Designing a minibinder against a Synechococcales esterase

A tryptophan on a β-strand marks the binding site on this esterase from Synechococcales. Around it lie a helix, a leucine-proline loop and several histidines, and facing them is a 63-residue minibinder. All structures and binding effects described here come from computation, not measurement.

Target sequence: MATSRLMYLHGLASSPRSAKARFLTGRAQAAGLTLQCPDLNTGGFHHLTFGRMLDQTRALIRAQPGPVLLLGSSLGGLVAAWCAQGDCQVKGLLLLAPAFDFLHNWLPRLPIEQRTSWEQGEPLWIHHHGEGKCLPLGPLFLQDMARFSETHALVRPLPTRIVHGRQDDVIHVAASRRFAASRPWVRLLEVDADHHLAGVSGLIWRQVEALLKDMATREGASCPH

Starting binder: SSVEKIKEYMKKKETKKAVKEYEKLYPEILKNPSKYKKTYDELVKLFFENGVRNVFYLSLYFI

The predicted pose of the binder on its target:
């Protein structure tokens, strides 16, 4: 338990200074632990891809030895899940409203003019909460995201907990229900909250504690490498 | 209202003024996305039809 590294992965257009990152950092400090919160915007937002976020996370994991508990919110939850599939140092997952089925559930919600323009090569202008302003996101993100849209390959059985709000109108909780239904090692906790999971920080931290305990008592899940 | 001002500026081809007015409205859209969903879609269409594409915001779908 004391040798486990904790890492939090923020979502799209967010930052390590987000409300979720801040309350998790505070809870970790109160427990005598350190939460690493990398800035996955590194390299600029215009040319961001899911693959770049994934590669940056993998490099940080591999830079130091020891078991890692990955925490991820929204798109950062999907990054965490893909890291866990391919990196044996990852021994546990806490996924907060994870962005499963991102392309199938989110893309049709864009105004058709914006979606069509983005698909045709123009940038998609997004409010970047970490920068407090609107920034362009290039079409390569959309193209690259298709490589990760199917989650059937995410089959490594490791301690995994999902916290998802029943009133989440950004990523409907059904996405987490579907993911968990075929994966008996996944524990889904549905809560009375929206996508931001405001008001449940105590519950979230209890899942961190439970996962750290689970990781300490296991030999480690089978890993393809 | 800011919505009516935006539409009036676009009728007059005063694109920069319409963008400035939209930027005043956007914080309210960000706070209340379901309230403004129809208005947002209408404004996206209006701005796109007039060649203004680089000021529209999708935080409603990526938070």
């Amino acid at each position: 338990m004391a040798t486990s590294r904790l890492m939090y992965l923020h979502g799209l257009a967010s930052s390590p200074r987000s409300a979720k990152a801040r309350f998790l950092t505070g809870r970790a400090q109160a427990a005598g632990l350190t939460l690493q919160c990398p800035d996955l915007n590194t390299g600029g937002f215009h040319h961001l891809t899911f693959g770049r976020m994934l590669d940056q996370t993998r490099a940080l994991i591999r830079a130091q030895p020891g078991p890692v508990l990955l925490l991820g919110s929204s798109l950062g939850g999907l990054v965490a899940a893909w890291c866990a599939q391919g990196d044996c140092q990852v021994k546990g997952l806490l996924l907060l409203a994870p962005a499963f089925d991102f392309l199938h559930n989110w893309l049709p919600r864009l105004p058709i003019e914006q979606r069509t323009s983005w698909e045709q090569g123009e940038p998609l202008w997004i409010h970047h909460h970490g920068e407090g302003k609107c920034l362009p996101l290039g079409p390569l993100f959309l193209q690259d995201m298709a490589r990760f849209s199917e989650t059937h390959a995410l089959v490594r059985p490791l301690p995994t907990r999902i916290v998802h709000g029943r009133q989440d109108d950004v990523i409907h909780v059904a996405a987490s229900r579907r993911f968990a239904a075929s994966r008996p090692w996944v524990r889904l906790l549905e809560v009375d909250a929206d996508h931001h999971l405001a008001g449940v920080s105590g519950l979230i931290w209890r899942q961190v504690e439970a996962l750290l305990k689970d990781m300490a008592t296991r030999e480690g899940a089978s890993c393809p490498h | 209202s800011s919505v009516e001002k935006i539409k009036e500026y676009m009728k007059k081809k005063e694109t920069k003024k319409a963008v400035k007015e939209y930027e005043k409205l956007y914080p309210e859209i960000l706070k209340n996305p379901s309230k403004y969903k129809k208005t947002y879609d209408e404004l996206v269409k209006l701005f796109f039809e007039n060649g203004v594409r680089n000021v529209f915001y999708l935080s409603l779908y990526f938070i």

At the start, the binder's second helix meets target H127 and H129, and its third lies against P111, E113, Q114 and S117. Its C-terminal loop runs past the tryptophan, target W125, toward H195 and H196. Each mutant is made from and compared with the template, meaning the best design so far.

The first mutant changes S to K at position 34, D to F at 41, N to K at 54 and F to P at 56. Once these substitutions are made, the predicted interaction is strengthened. On the third helix, K34 forms a salt bridge with target D169 where serine had no lasting contact, and F41 covers target L110 and P111 where aspartate only grazed P111. In the loop, K54 keeps the contact with target W125, and P56 settles against target C134 in place of phenylalanine's faint contacts. Binder V55 and Y57 gain hydrogen bonds to target Q114 and W106, respectively, while binder Y61 leaves target R109. All four substitutions share the credit and enter the template.

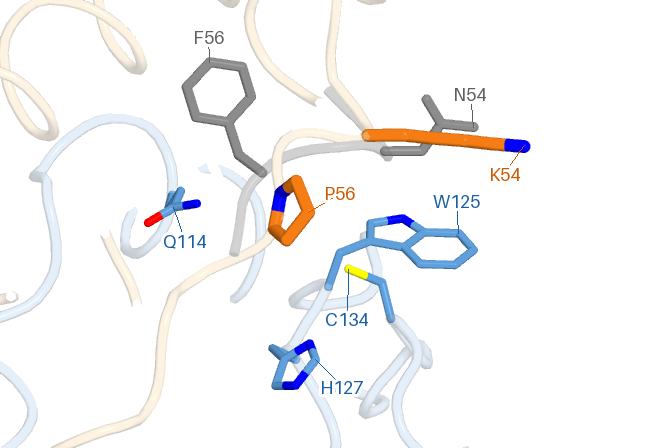
F to P at 56 and N to K at 54, with old side chains gray, new ones orange, and target Q114, W125, H127 and C134 blue. Each close-up shows one of several predicted models, with close polar atoms joined by dashes; only those that persist from model to model count as bonds in the text.

In the computational screen, changing F back to D at position 41 is predicted to weaken binding greatly. Phenylalanine covers target L110 and P111, whereas the mutant cannot be placed reliably. A carboxylate is costly to strip of water, so this nonpolar patch probably needs a hydrophobic partner. F41 stays.

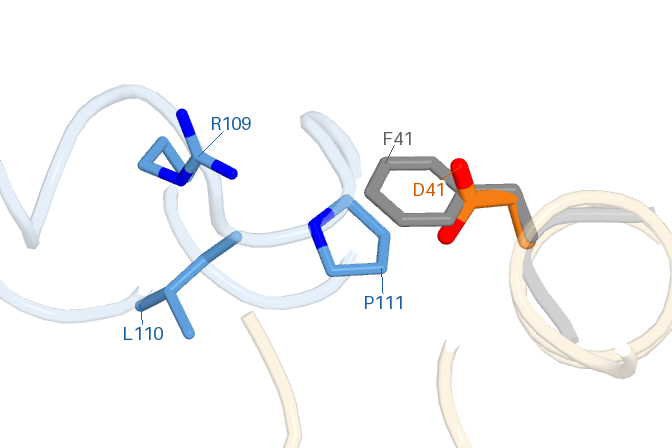
F to D at 41, beside target R109, L110 and P111.

When you change Y to D at position 40, S to Q at 59, Y to F at 61 and F to Y at 62, predicted affinity falls sharply. In the template, Y40 rests on target P111 and hydrogen-bonds to Q114, while the other three make little contact. Losing that ring is a plausible cause, but the mutant's placement is uncertain and no substitution is isolated. None is kept.

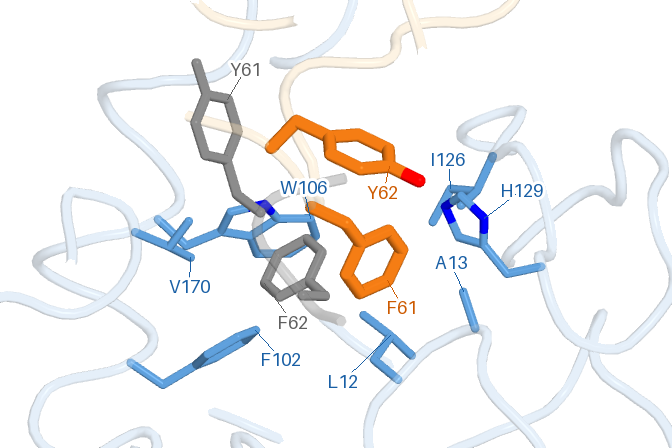
F to Y at 62 and Y to F at 61, overlaid on the template's pose near target W106, I126 and V170.

Once L is changed to M at position 30, R to P at 53 and V to L at 55, the modelled interaction is severely undermined. Template L30 touches target H127, R53 brushes target S117 and W125, and the V55 backbone bonds to target Q114. Proline may distort the loop leading to that bond, though no dependable structure shows this. The template stands.

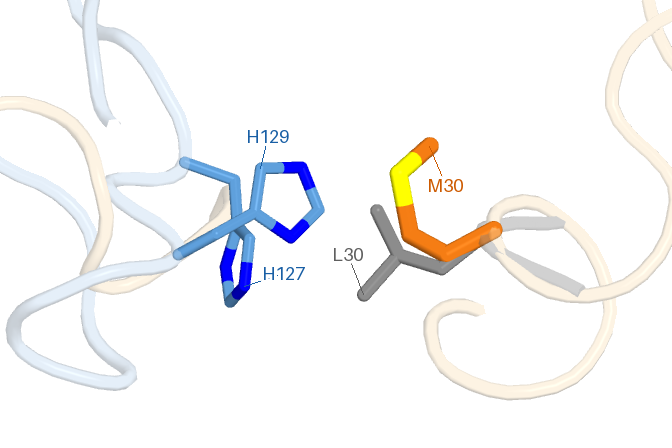
L to M at 30, overlaid on the template's pose near target H127 and H129.

Changing T to P at position 15, F to D at 41, K to N at 54 and P to F at 56 is predicted to weaken binding. The mutant, whose binding mode is unresolved, restores the starting residues opposite target P111, W125 and C134, and puts proline into the second helix at a position without regular target contact. The loss is milder than with D41 alone, suggesting that these effects depend on context. The set is discarded.

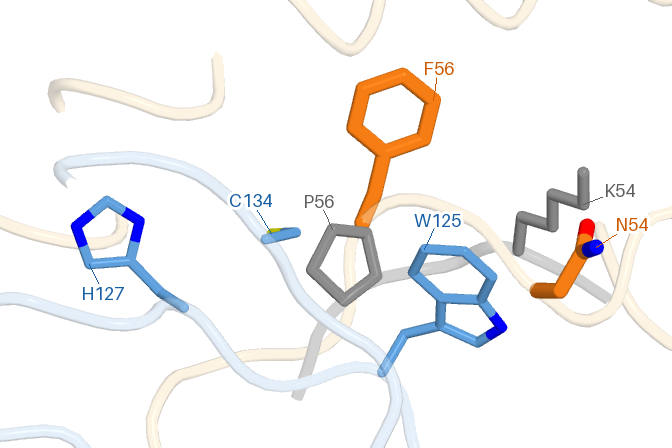
P to F at 56 and K to N at 54, near target W125, H127 and C134.

When you change V to F at position 44, Y to F at 61 and I to F at 63, computed affinity drops steeply. Binder V44 fits against target P111 and Q114, whereas Y61 and I63 only skim the region of target H195. A ring at 44 may crowd the helix off the target, but without a trustworthy structure the other two substitutions remain suspects. The template is unchanged.

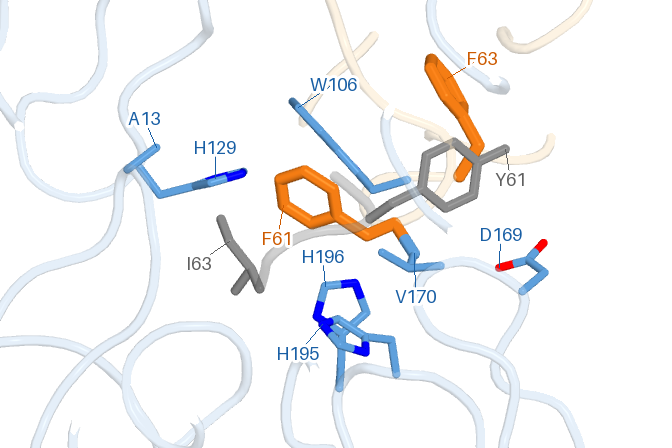
Y to F at 61 and I to F at 63, near target V170, H195 and H196.

Once Y is changed to F at position 40, R to K at 53 and Y to L at 61, the predicted interaction is roughly preserved. F40 keeps the contact with target P111 but loses the hydrogen bond to Q114, and positions 53 and 61 remain marginal. The hydroxyl at 40 thus seems dispensable, although new contacts from binder F62 to target A13 and I126 could mask a cost. The mutant is not adopted.

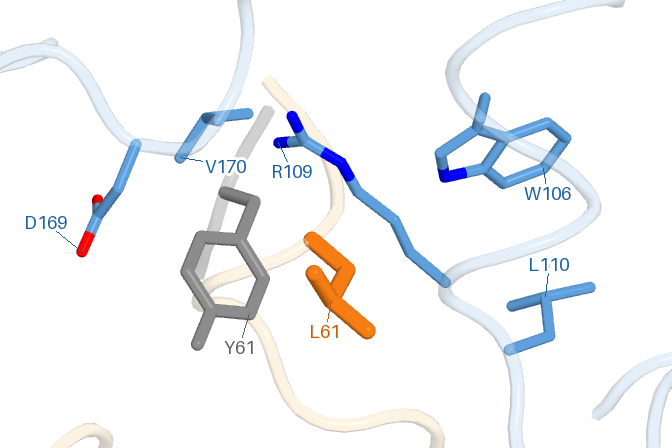
Y to L at 61, near target W106, L110 and V170.

In the screen, changing L to Q at position 30, F to Y at 41, V to Q at 55 and Y to N at 57 is predicted to weaken binding. Template Y57 lies among target W106, L110, P111 and L124 and pairs its backbone with W125. Every substitution adds polarity, which probably suits the nonpolar surface around binder positions 41 and 57 poorly. No reliable complex emerges to check this, and nothing is carried forward.

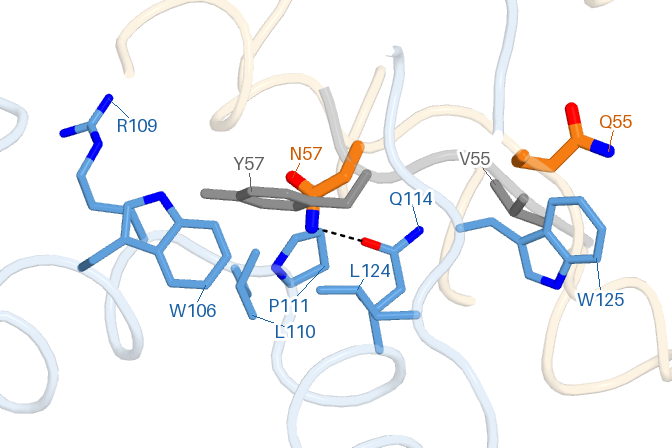
Y to N at 57 and V to Q at 55, near target W106, L110, Q114 and W125.

When you change Y to H at position 26, K to S at 45 and I to L at 63, expected affinity falls a long way. Template Y26 touches and hydrogen-bonds to target H127, K45 lies against the oppositely charged target E113, and I63 grazes target H195 and H196. Any of these contacts could be at stake, since the mutant's position is uncertain. The template stays.

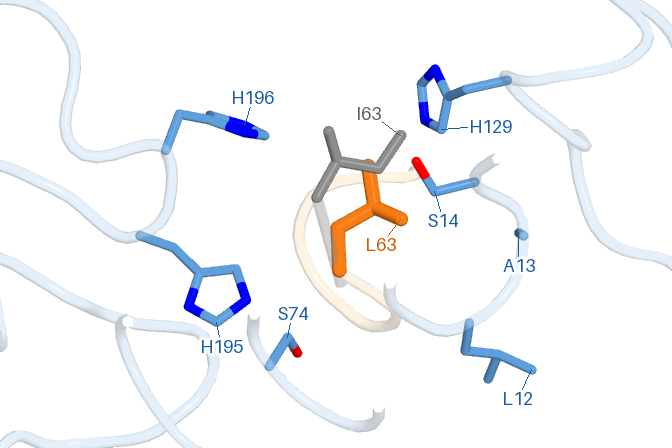
I to L at 63, near target S74, H129, H195 and H196.

Once L is changed to P at position 58, the predicted interaction is greatly strengthened. Neither side chain holds a lasting contact with the target, but the neighbours shift: binder P56 gains target W125, and Y57 gains target I126. Meanwhile, binder Y26 loses its packing against target H127, and Y57 its hydrogen bond to target W106. Proline restricts backbone rotation and may hold the loop in a shape that fits the target strand. This mutant becomes the template.

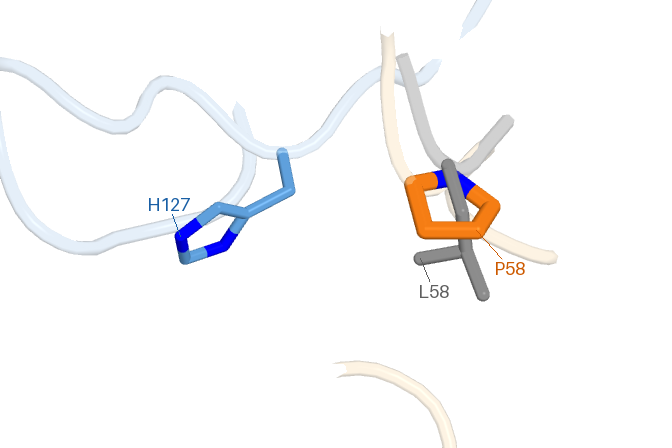
L to P at 58, with target H127.

Changing F to S at position 48 is predicted to weaken binding severely. The ring spans target E113, Q114 and S117, and the serine mutant finds no convincing placement. Even polar helix residues offer carbon surfaces for packing, which serine is probably too small to cover. F48 is retained.

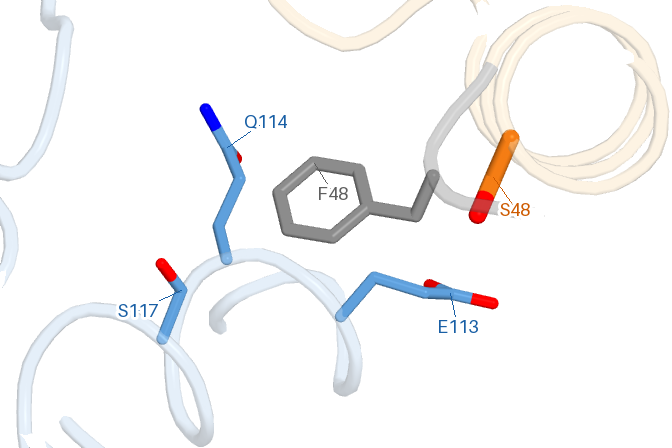
F to S at 48, against target E113, Q114 and S117.

When you change Y to N at position 61, predicted affinity holds about level. Both residues contact target H196, and asparagine adds a hydrogen bond to it. That bond may merely replace one to water, bringing little net benefit. The template keeps Y61.

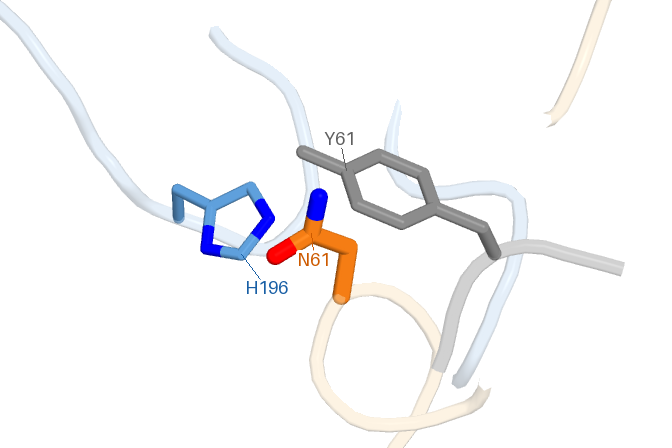
Y to N at 61 beside target H196, with the old binder overlaid on the new pose.

Once P is changed to Q at position 56, the computed interaction is badly undermined. Both residues touch target W125 and C134, so the contacts do not explain the loss. Proline's contribution may again be to constrain the backbone, and P56 stays.

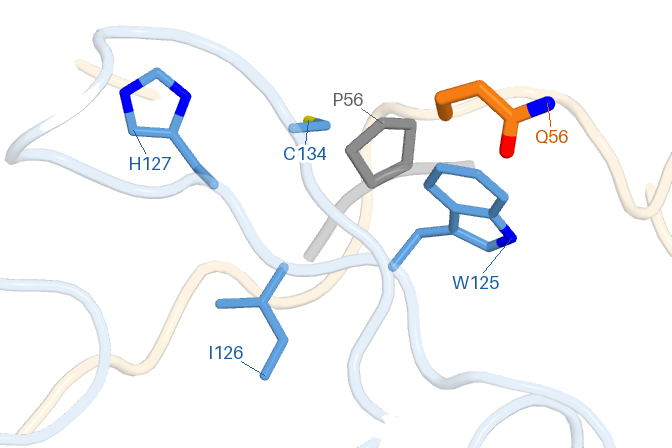
P to Q at 56, near target W125, I126, H127 and C134.

In the screen, changing F to R at position 48, K to W at 54 and P to M at 56 is predicted to weaken binding greatly. These positions face the target helix around Q114, along with W125 and C134, and the mutant cannot be positioned with confidence. The result agrees with the single substitutions at 48 and 56 but says little about tryptophan at 54. All three are dropped.

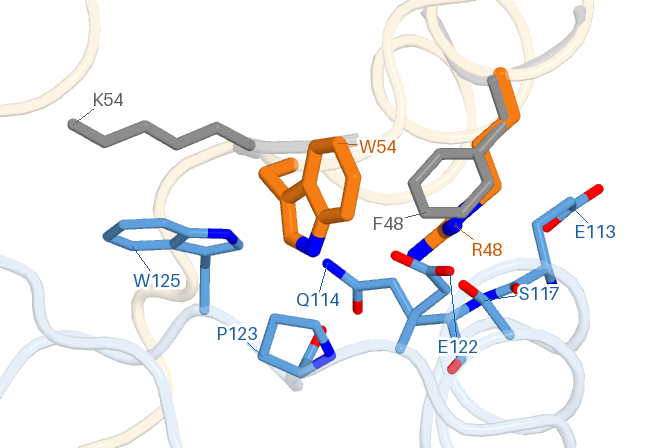
F to R at 48 and K to W at 54, overlaid on the template's pose near target E113, Q114, S117 and W125.

When you change Y to F at position 26, Y to V at 57 and L to E at 60, predicted affinity rises. Residue 26 moves from target C134 to H127. V57 gives up tyrosine's contacts with target W106, P111 and I126, keeps L110 and gains L124, while preserving backbone hydrogen bonds to W125 and H127. Valine favors an extended backbone, which may suit this strand pairing. E60 only brushes target V170 and H196, where leucine rested on V170, and binder L30 and P56 lose target H127 and W125, respectively. The three substitutions enter the template together, their separate effects unknown.

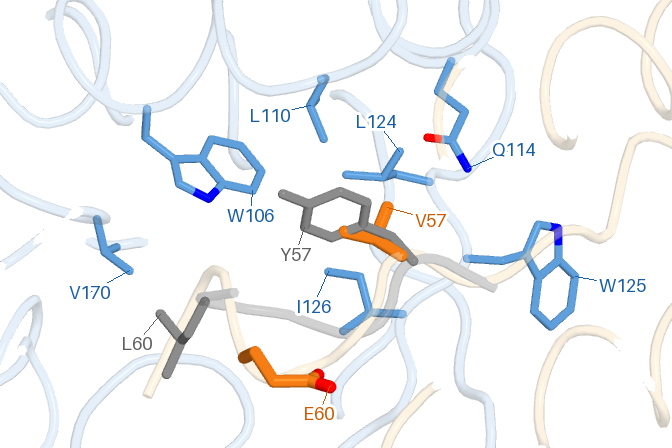
Y to V at 57 and L to E at 60, near target L110, L124, W125 and V170.

Once K is changed back to N at position 54, the modelled interaction is undermined. Either residue contacts target W125, and binder L30 and S59 even gain contacts with target H127, so the contacts alone do not account for the loss. Lysine's length or positive charge may better complement the tryptophan ring. K54 stays.

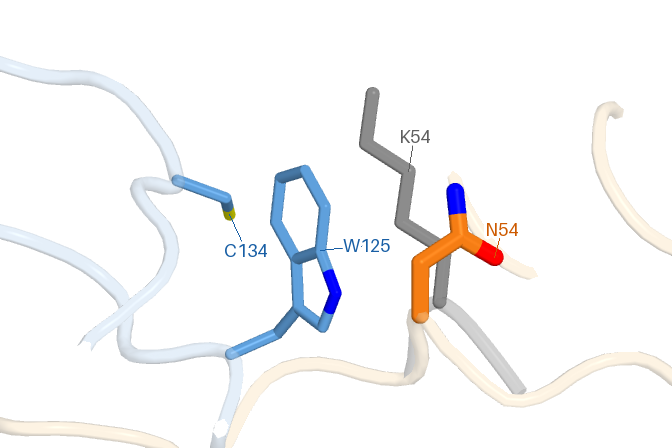
K to N at 54, near target W125 and C134.

Changing F to Y at position 62 is predicted to weaken binding. Tyrosine keeps the contacts with target W106 and I126 and adds L12, while binder L30 regains target H127. The likely cost is a polar hydroxyl in hydrophobic surroundings, which the extra contacts do not repay. The template keeps F62.

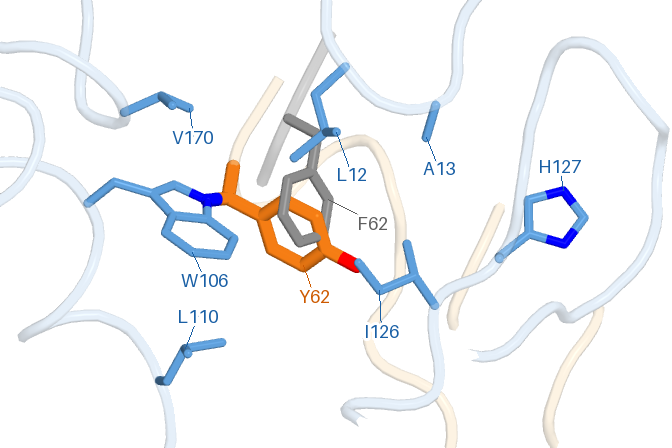
F to Y at 62, near target L12, W106 and I126.

When you change K to V at position 54, predicted affinity falls sharply. Valine still touches target W125, binder L30 and S59 gain contacts with target H127, and the I63 backbone bonds to target H196, none of which explains the drop. Since both polar asparagine and nonpolar valine fall short, lysine's reach or charge probably matters. The substitution is rejected.

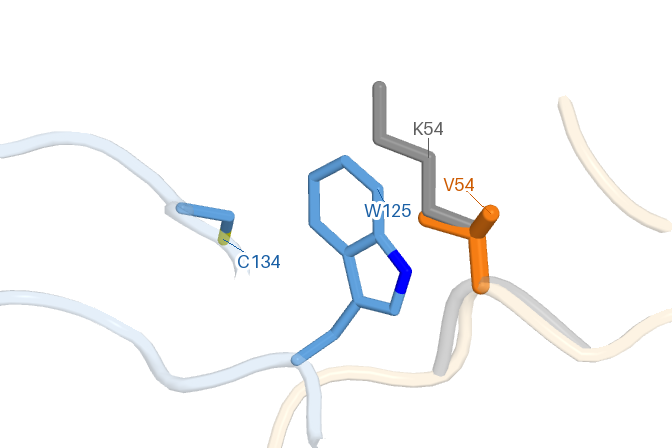
K to V at 54, near target W125 and C134.

The best design overall is the template carrying F26, K34, F41, K54, P56, V57, P58 and E60. It is predicted to bind far better than the starting binder, and its interface is modelled with confidence.

Final binder: SSVEKIKEYMKKKETKKAVKEYEKLFPEILKNPKKYKKTYFELVKLFFENGVRKVPVPSEYFI

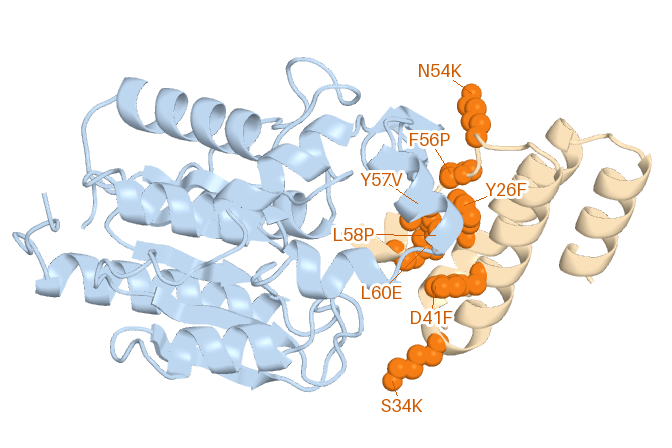
The whole final complex, with the target pale blue, the binder pale orange and side chains that differ from the start as orange spheres.

The predictions favor a binder that engages this esterase with both a helix and a constrained loop. On the helix, they favor phenylalanine at 41 over target L110 and P111, and at 48 across target E113, Q114 and S117. A ring at 40, a compact valine at 44, and lysines at 34 and 45 facing target D169 and E113 complete that surface, though the evidence for these comes only from combined substitutions. The same caution applies to binder F26 against target H127.

In the loop, the predictions favor lysine at 54 against target W125, and prolines at 56 and 58 flanking a hydrophobic residue such as valine, whose backbone pairs with target W125 and H127. Phenylalanine is preferred at 62, against target W106 and I126, while position 61 tolerates some variety. They argue against aspartate at 41, serine at 48, short neutral side chains at 54, a flexible replacement for proline at 56 and a hydroxyl on the ring at 62, even where the substitution appears to keep or add contacts.